Editing a minibinder against an Arachnia propionica protein

The starting design is a helical minibinder of 88 residues, modelled against a peptidoglycan binding-like domain-containing protein from Arachnia propionica.

Starting design: MKSDYEIALEELFEIKDLSKYDKEDIIKQLREILVELQNNSDDYKEYFDLMIELRSMDAKKIDIKKIQKFLEKLRKVYEKIEKKKEKQ

Target: MNRRSVLKLAPIGVLGVGLAAANVSNASAWGGAPDWWTTEDTQWSMALFGFLGFDEIDGVYGPRTTEAVRNFQYQRNLAVDGIVGSATVDSITHVVMNVQDVVDVRMDGLAGPVTRQGVTDYQIRHGLTVTRFADYPTLAHMGKPFFRDMRGG

The predicted pose of the binder on its target:
Amino acid sequence: MNRRSVLKLAPIGVLGVGLAAANVSNASAWGGAPDWWTTEDTQWSMALFGFLGFDEIDGVYGPRTTEAVRNFQYQRNLAVDGIVGSATVDSITHVVMNVQDVVDVRMDGLAGPVTRQGVTDYQIRHGLTVTRFADYPTLAHMGKPFFRDMRGG
Amino acid sequence: MKSDYEIALEELFEIKDLSKYDKEDIIKQLREILVELQNNSDDYKEYFDLMIELRSMDAKKIDIKKIQKFLEKLRKVYEKIEKKKEKQ
């Protein structure tokens, strides 16, 4: 068998399980999110849809981020608690991947500069107001009425 | 011609005892693999719900049996799509 392995896993106990966890990101512990979901991931996602300004992406889960998350949760009919738990991550991933599909960028469920540019390019191509946000007129044009206020209640 | 991420996924399916591995490492590898599968498949929407499910998993809290069940679902979708490719 000359097939090379590309899977990058090692069994527990090969490297000594007593290693100190000195530099673990605590983004998942704050806000109730899964352990790999960061505050910056939340902020990019909120900013993509206009719940937060792009200049407010600072990696700090403060009052502005909490308010943005509560607004998103309200618009998505989730519990409005300002806490990014698994239900909120599900909802973010759903709406972000749908936007990424429409604007033909990498569908990873992570909003970022490439997704923002994709939305910007979409607005330009379709003669929409170039807000650079996946705002309500843009989402309506995409046929993606994700948010409560787009559906007339 | 199978990609590196397809080969990695098939190796992962063949692991008999997932409990010997760190759950966070398993999920991290799966996230990377599934993103590549989704973005390089003509049938990418078949992976859509699996990607959503995977990204909301908390590796510190999730039961290894739920990871096993996820892999079973992913295997079925993957094998369905690979069978379509062989009919070209």

The binder's first helix and the loop after it lie along the target's N-terminal stretch, from S5 to I12. Its second helix reaches the target loop holding R106, M107 and D108, and its third rests against the target helix that includes S86, M97 and D101. The binder loop that follows sits beside the target's P34, D35 and W36.

All structures and binding effects here are computed, not measured, and may be mistaken. Each step starts from the best design so far and is compared with it.

Is predicted binding to the target diminished in the M57F variant? Yes, it is diminished. The binder's M57, in the loop after the third helix, only grazes the target's P34 and W36. With phenylalanine there, the binder cannot be placed reliably, so there are no new contacts to examine. A rigid ring may fit less easily than flexible methionine. The edit is dropped.

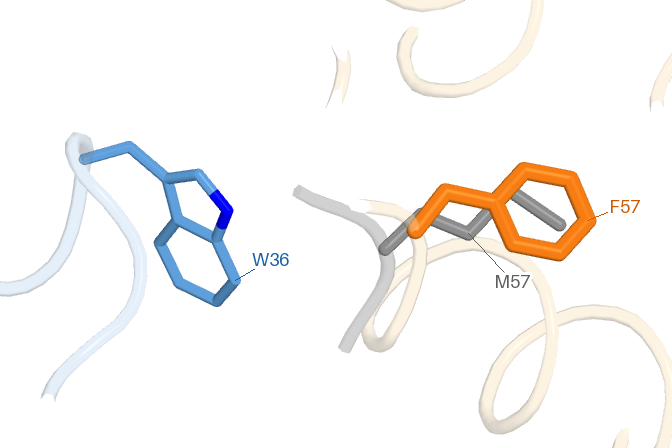
M57F is shown near the target's W36, with the old side chain gray, the new one orange and target residues blue. In every panel, a dashed line is a polar contact in that particular model; only those that persist from model to model count as bonds in the text.

Does K60Y enhance predicted binding? No, it is about the same. In that same binder loop, K60 rests against the target's D35, whereas tyrosine brushes the target's A20, A21, V24 and D35. The binder's Q29 also picks up the target's L7. These gains may simply offset the loss of a positive charge near an acid. The starting design stays in place.

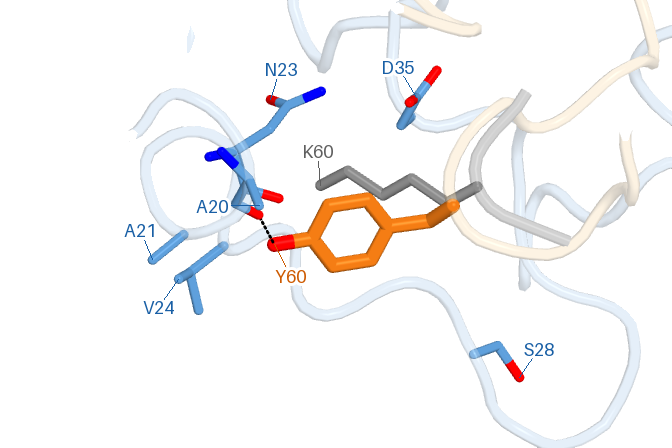
K60Y is shown with target residues including A20, A21, V24 and D35.

Would the binder bind better or worse after F48I and S56Y together? Worse, the prediction says. On the binder's third helix, F48 lies against the target's M97 and N98, while S56 touches the target's S86 and hydrogen-bonds to its D90. The variant has no dependable modelled position. Either removing a broad ring or crowding a small polar site could be responsible, and neither edit is kept.

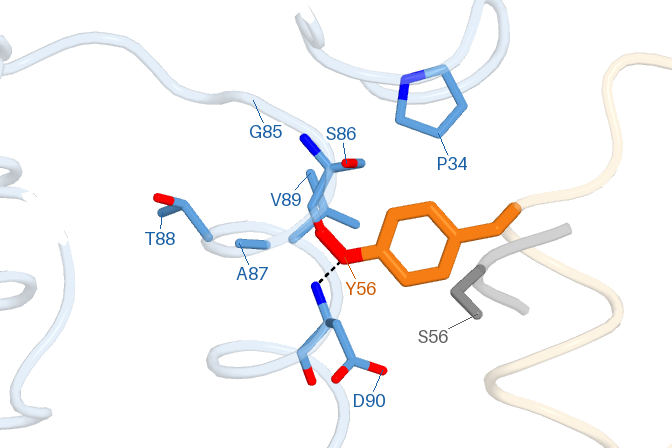
S56Y is shown with target residues including S86, V89 and D90.

If you tried I15V, what outcome would you anticipate? Essentially no change in predicted binding. The binder's I15, in the loop after the first helix, skims the target's L7 and L9, and the shorter valine skims only L7. The missing methyl group apparently contributes little. The edit is not carried forward.

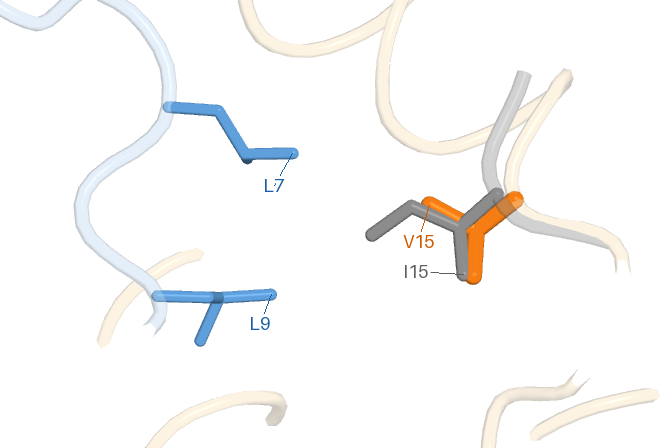
I15V is shown with the target's L7 and L9.

Is binding expected to be diminished in the M57W variant? Yes, it is. Methionine's light contact with the target's P34 and W36 again gives way to a complex too uncertain to read. Both aromatic replacements fare worse, which suggests that this loop position accommodates large rings poorly. The binder keeps M57.

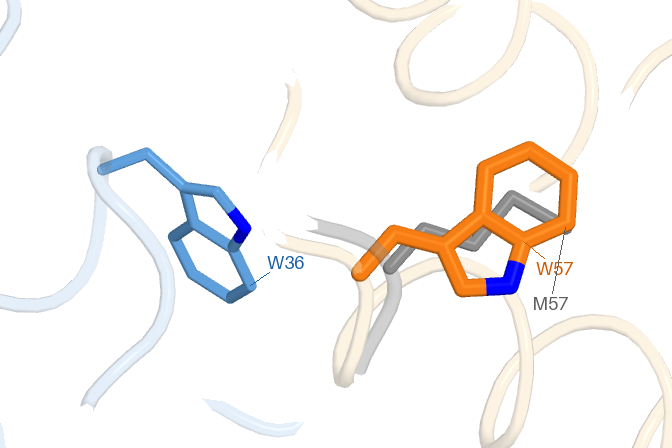
M57W is shown beside the target's W36.

Does Q38I enhance predicted binding? Yes, and by a large margin. Q38, on the binder's second helix, hydrogen-bonds to the backbone of the target's M107. Isoleucine gives up that bond and nestles against M107 instead. The binder's F48 now reaches the same methionine, while its M51 loses contact with the target's D108. A nonpolar surround for methionine seems to be worth more than a hydrogen bond that water could also supply. This variant becomes the best design so far.

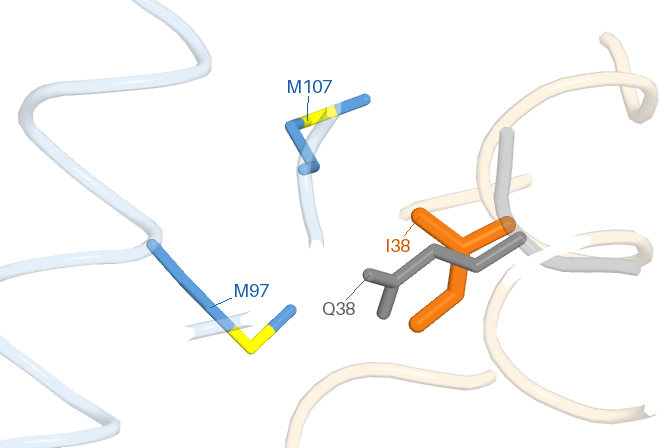
Q38I is shown with the target's M97 and M107.

Would the binder bind better or worse after D25I and D58K? Far worse, as modelled. On the binder's second helix, position 25 trades a faint contact with the target's L9 for one with its L15. In the binder's loop, D58 sits near the target's like-charged D35, and lysine instead hydrogen-bonds to the backbone of the target's G32. That looks helpful locally, but the whole binder shifts, and its I7, A8 and E11 lose packing against the target's V6 and L7. Neither edit can be blamed alone, and both are dropped.

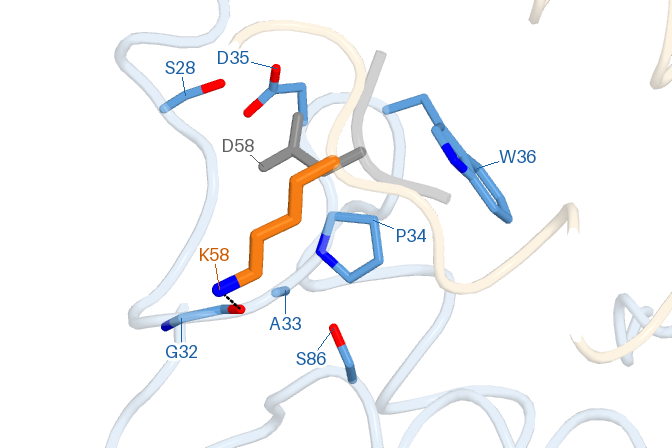
D58K is shown with target residues including G32, P34, D35 and W36.

What would you anticipate from V35Y together with I38F? A steep decline in predicted binding. On the binder's second helix, V35 rests on the target's D108 and I38 on the target's M107. With aromatic rings at both positions, no reliable arrangement emerges. Crowding against this target loop is plausible, though either ring could cause it. The binder keeps V35 and I38.

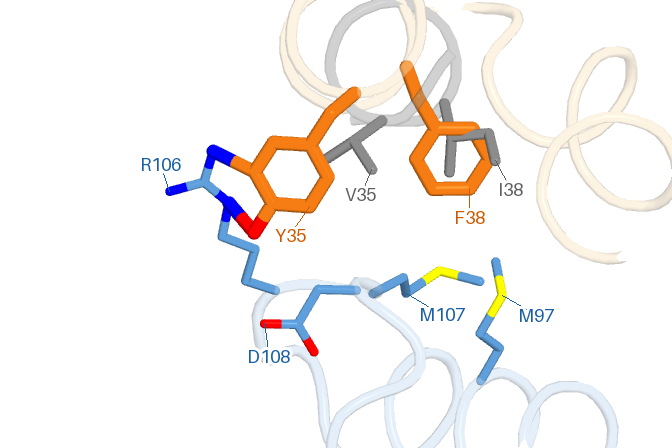
V35Y and I38F are shown with the target's M97, R106, M107 and D108.

Is predicted binding diminished in the variant with Q29E and K60Y? No, it is enhanced. On the binder's second helix, E29 keeps glutamine's contacts with the target's L7 and K8 and adds a hydrogen bond to the K8 backbone. Its negative charge may also suit that lysine. The binder's Y60 has no lasting partner, but its R55 gains the target's W37, and its D58 moves away from the target's D35 and onto W36. K60Y alone makes little difference in the starting design, which hints at Q29E without proving it. Both edits are carried forward.

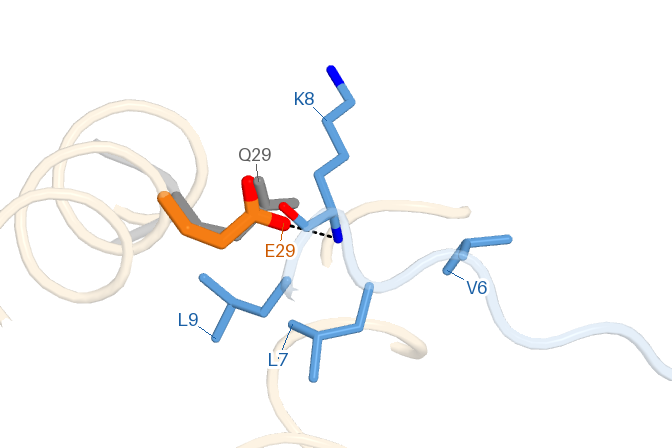
Q29E is shown with the target's V6, L7, K8 and L9.

Does E36K enhance predicted binding? No, it reduces it greatly. E36, on the binder's second helix, forms a salt bridge with the target's R106. Lysine makes no stable contact, and contacts around the target's W36 rearrange. The likely cost is replacing an attraction to arginine with a repulsion. The edit is dropped.

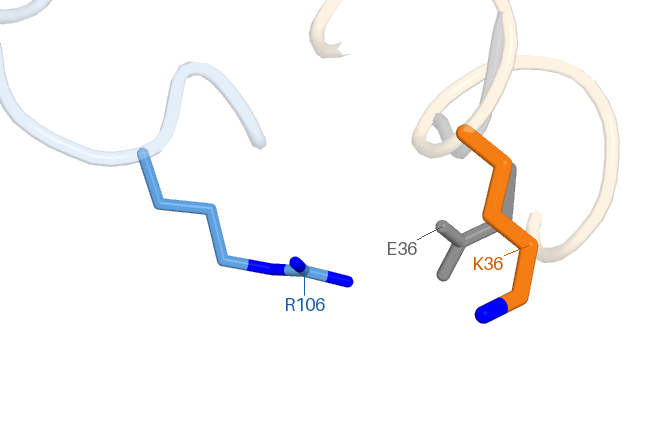
E36K is shown with the target's R106.

Would the binder bind better or worse after V35A? Much worse, by prediction. The binder's V35 leans on the target's D108, while alanine only just reaches the target's R106. The binder's E11, N39 and S56 also lose packing with the target's S5, M107 and V89, respectively. Valine appears to fill a space that helps seat the whole binder. Extra bulk is no sure benefit either, given the earlier pair containing V35Y. Valine stays.

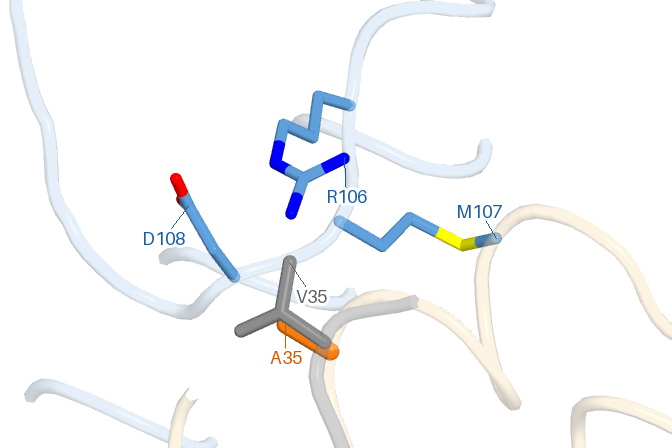
V35A is shown with the target's R106, M107 and D108.

If you tried Y44W, what would you expect? A large decline in computed binding. Y44, on the binder's third helix, lies against the target's D101 and M107 and hydrogen-bonds to D101. Tryptophan still touches both but loses the bond. The binder's K45 also loses a salt bridge to that aspartate, and its F48 leaves the target's M107. Tyrosine's size and hydroxyl both seem suited to this site, and it is retained.

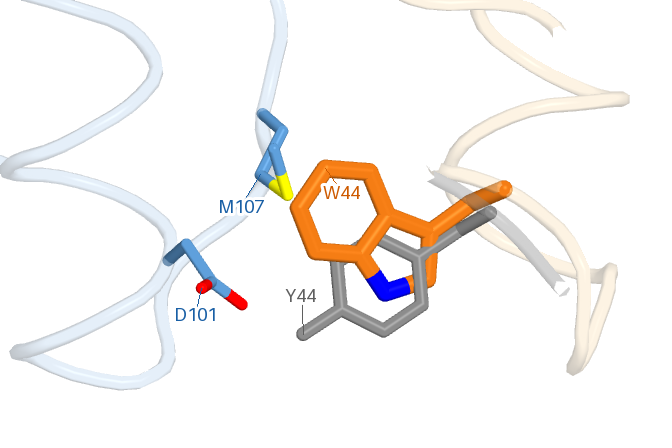
Y44W is shown with the target's D101 and M107.

Is predicted binding diminished in the R31G variant? Yes, severely. The binder's R31 makes only a glancing contact with the target's W36, and glycine holds none. The binder's R55 and D58 also change contacts around that tryptophan. These small differences hardly explain so large a drop. Glycine may destabilize the second helix, which carries much of the interface. The edit is dropped.

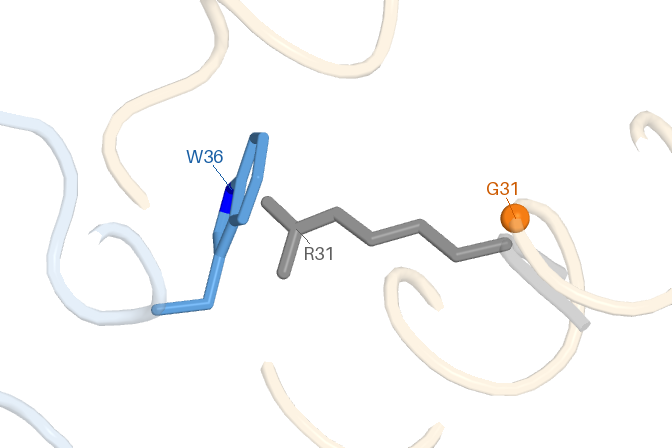
R31G is shown near the target's W36.

Do D25V and K61M together enhance predicted binding? No, they reduce it. On the binder's second helix, V25 settles against the target's L9, which aspartate only brushes. In the binder's loop, M61 reaches the target's A29, where lysine has no regular partner. However, the binder's E29 loses its bond to the target's K8 backbone, and contacts around the target's W36 and W37 are reshuffled. The added nonpolar packing apparently does not cover the losses, though the edits' effects cannot be separated. Neither is kept.

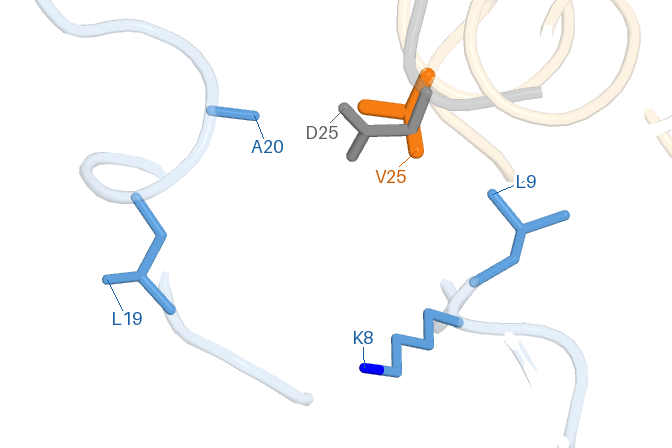
D25V is shown with the target's K8, L9, L19 and A20.

Would the binder bind better or worse after I27L? Better, according to the prediction. Neither side chain at this second-helix position stays in contact with the target, so the effect is probably indirect, perhaps through the binder's internal packing. The binder's R55 gains packing and a backbone hydrogen bond with the target's W36, and its D58 meets the target's P34. Meanwhile, the binder's E11 loses hydrogen bonds to the target's S5 and V6. This variant becomes the best design so far.

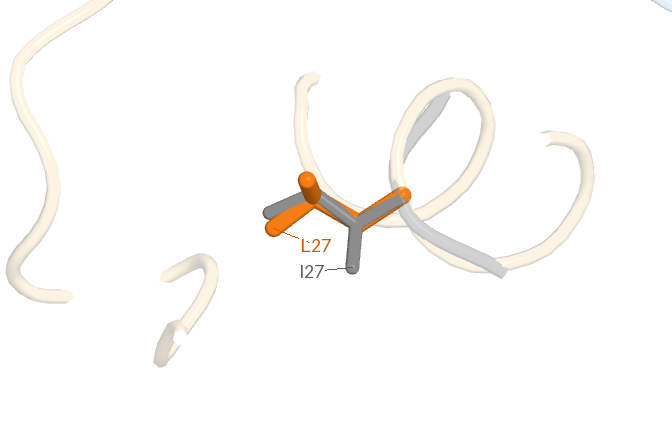
I27L is shown with no target residue near enough to be drawn.

What outcome would you anticipate from E11K? A decline in predicted binding. On the binder's first helix, glutamate and lysine both rest against the target's L7. The visible loss is elsewhere, in a hydrogen bond from the binder's D58 to the backbone of the target's D35. Local contacts do not explain the result, although lysine may be unwelcome near the target's positive R4 and K8. The binder keeps E11.

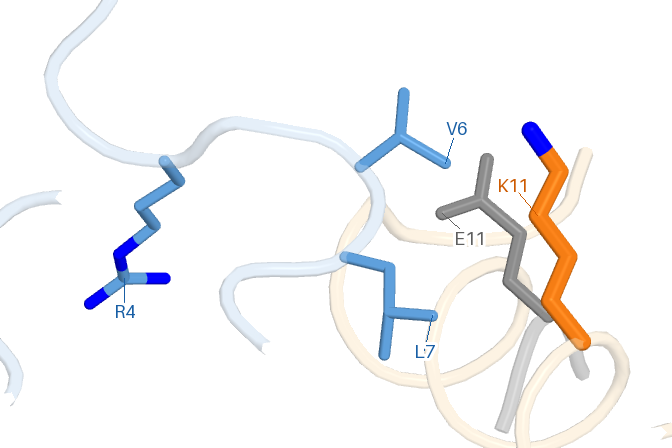
E11K is shown with the target's R4, V6 and L7.

Is predicted binding diminished in the variant with A8K and F48L? Yes, greatly. On the binder's first helix, lysine keeps alanine's contacts with the target's V6 and L7. On the third, leucine barely reaches the target's M97 and M107, which phenylalanine covers. New contacts with the target's S5 and L9 do not compensate. Looser packing on the methionines, added positive charge by a basic stretch, or both could be responsible. Both edits are dropped.

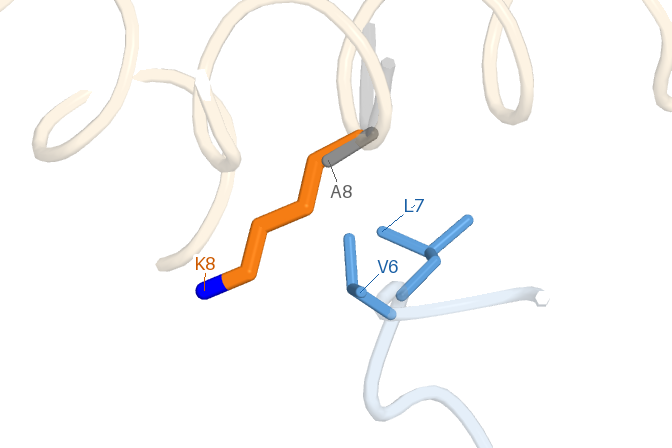
A8K is shown with the target's V6 and L7.

The best design overall carries I27L, Q29E, Q38I and K60Y. It is predicted to bind far better than the starting design, and its interface is modelled with confidence.

Final design: MKSDYEIALEELFEIKDLSKYDKEDILKELREILVELINNSDDYKEYFDLMIELRSMDAYKIDIKKIQKFLEKLRKVYEKIEKKKEKQ

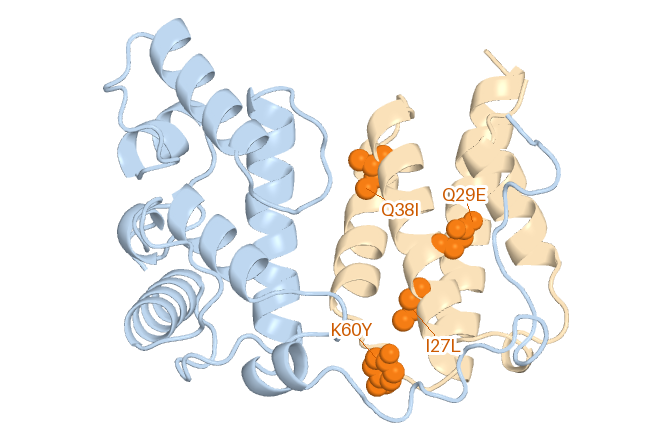
The whole final complex is shown with the target pale blue, the binder pale orange and the side chains from I27L, Q29E, Q38I and K60Y as orange spheres.

So what does this target want from a binder? The predictions favor a close nonpolar fit around its M107 and M97, supplied by a branched isoleucine at binder position 38 and probably a phenylalanine at 48. Around that patch they favor a tyrosine at 44 to hydrogen-bond with the target's D101, a valine at 35 against its D108, and a glutamate at 36 to pair with its R106.

Along the target's N-terminal stretch, the favored design packs with its A8, L12, Y21 and I26 and carries glutamates at 11 and 29. Its R55 links the target's W36 and D108, and leucine at binder position 27 seems to help indirectly. The binder's Y60 ends up against the target's V24 and D35, though it shows no benefit on its own.

The predictions disfavor aromatic rings at binder position 57, tryptophan at 44, alanine at 35, glycine at 31, and lysine at 11 or 36. They also disfavor placing rings at 35 and 38 together, where moderately sized, branched side chains appear to fit best.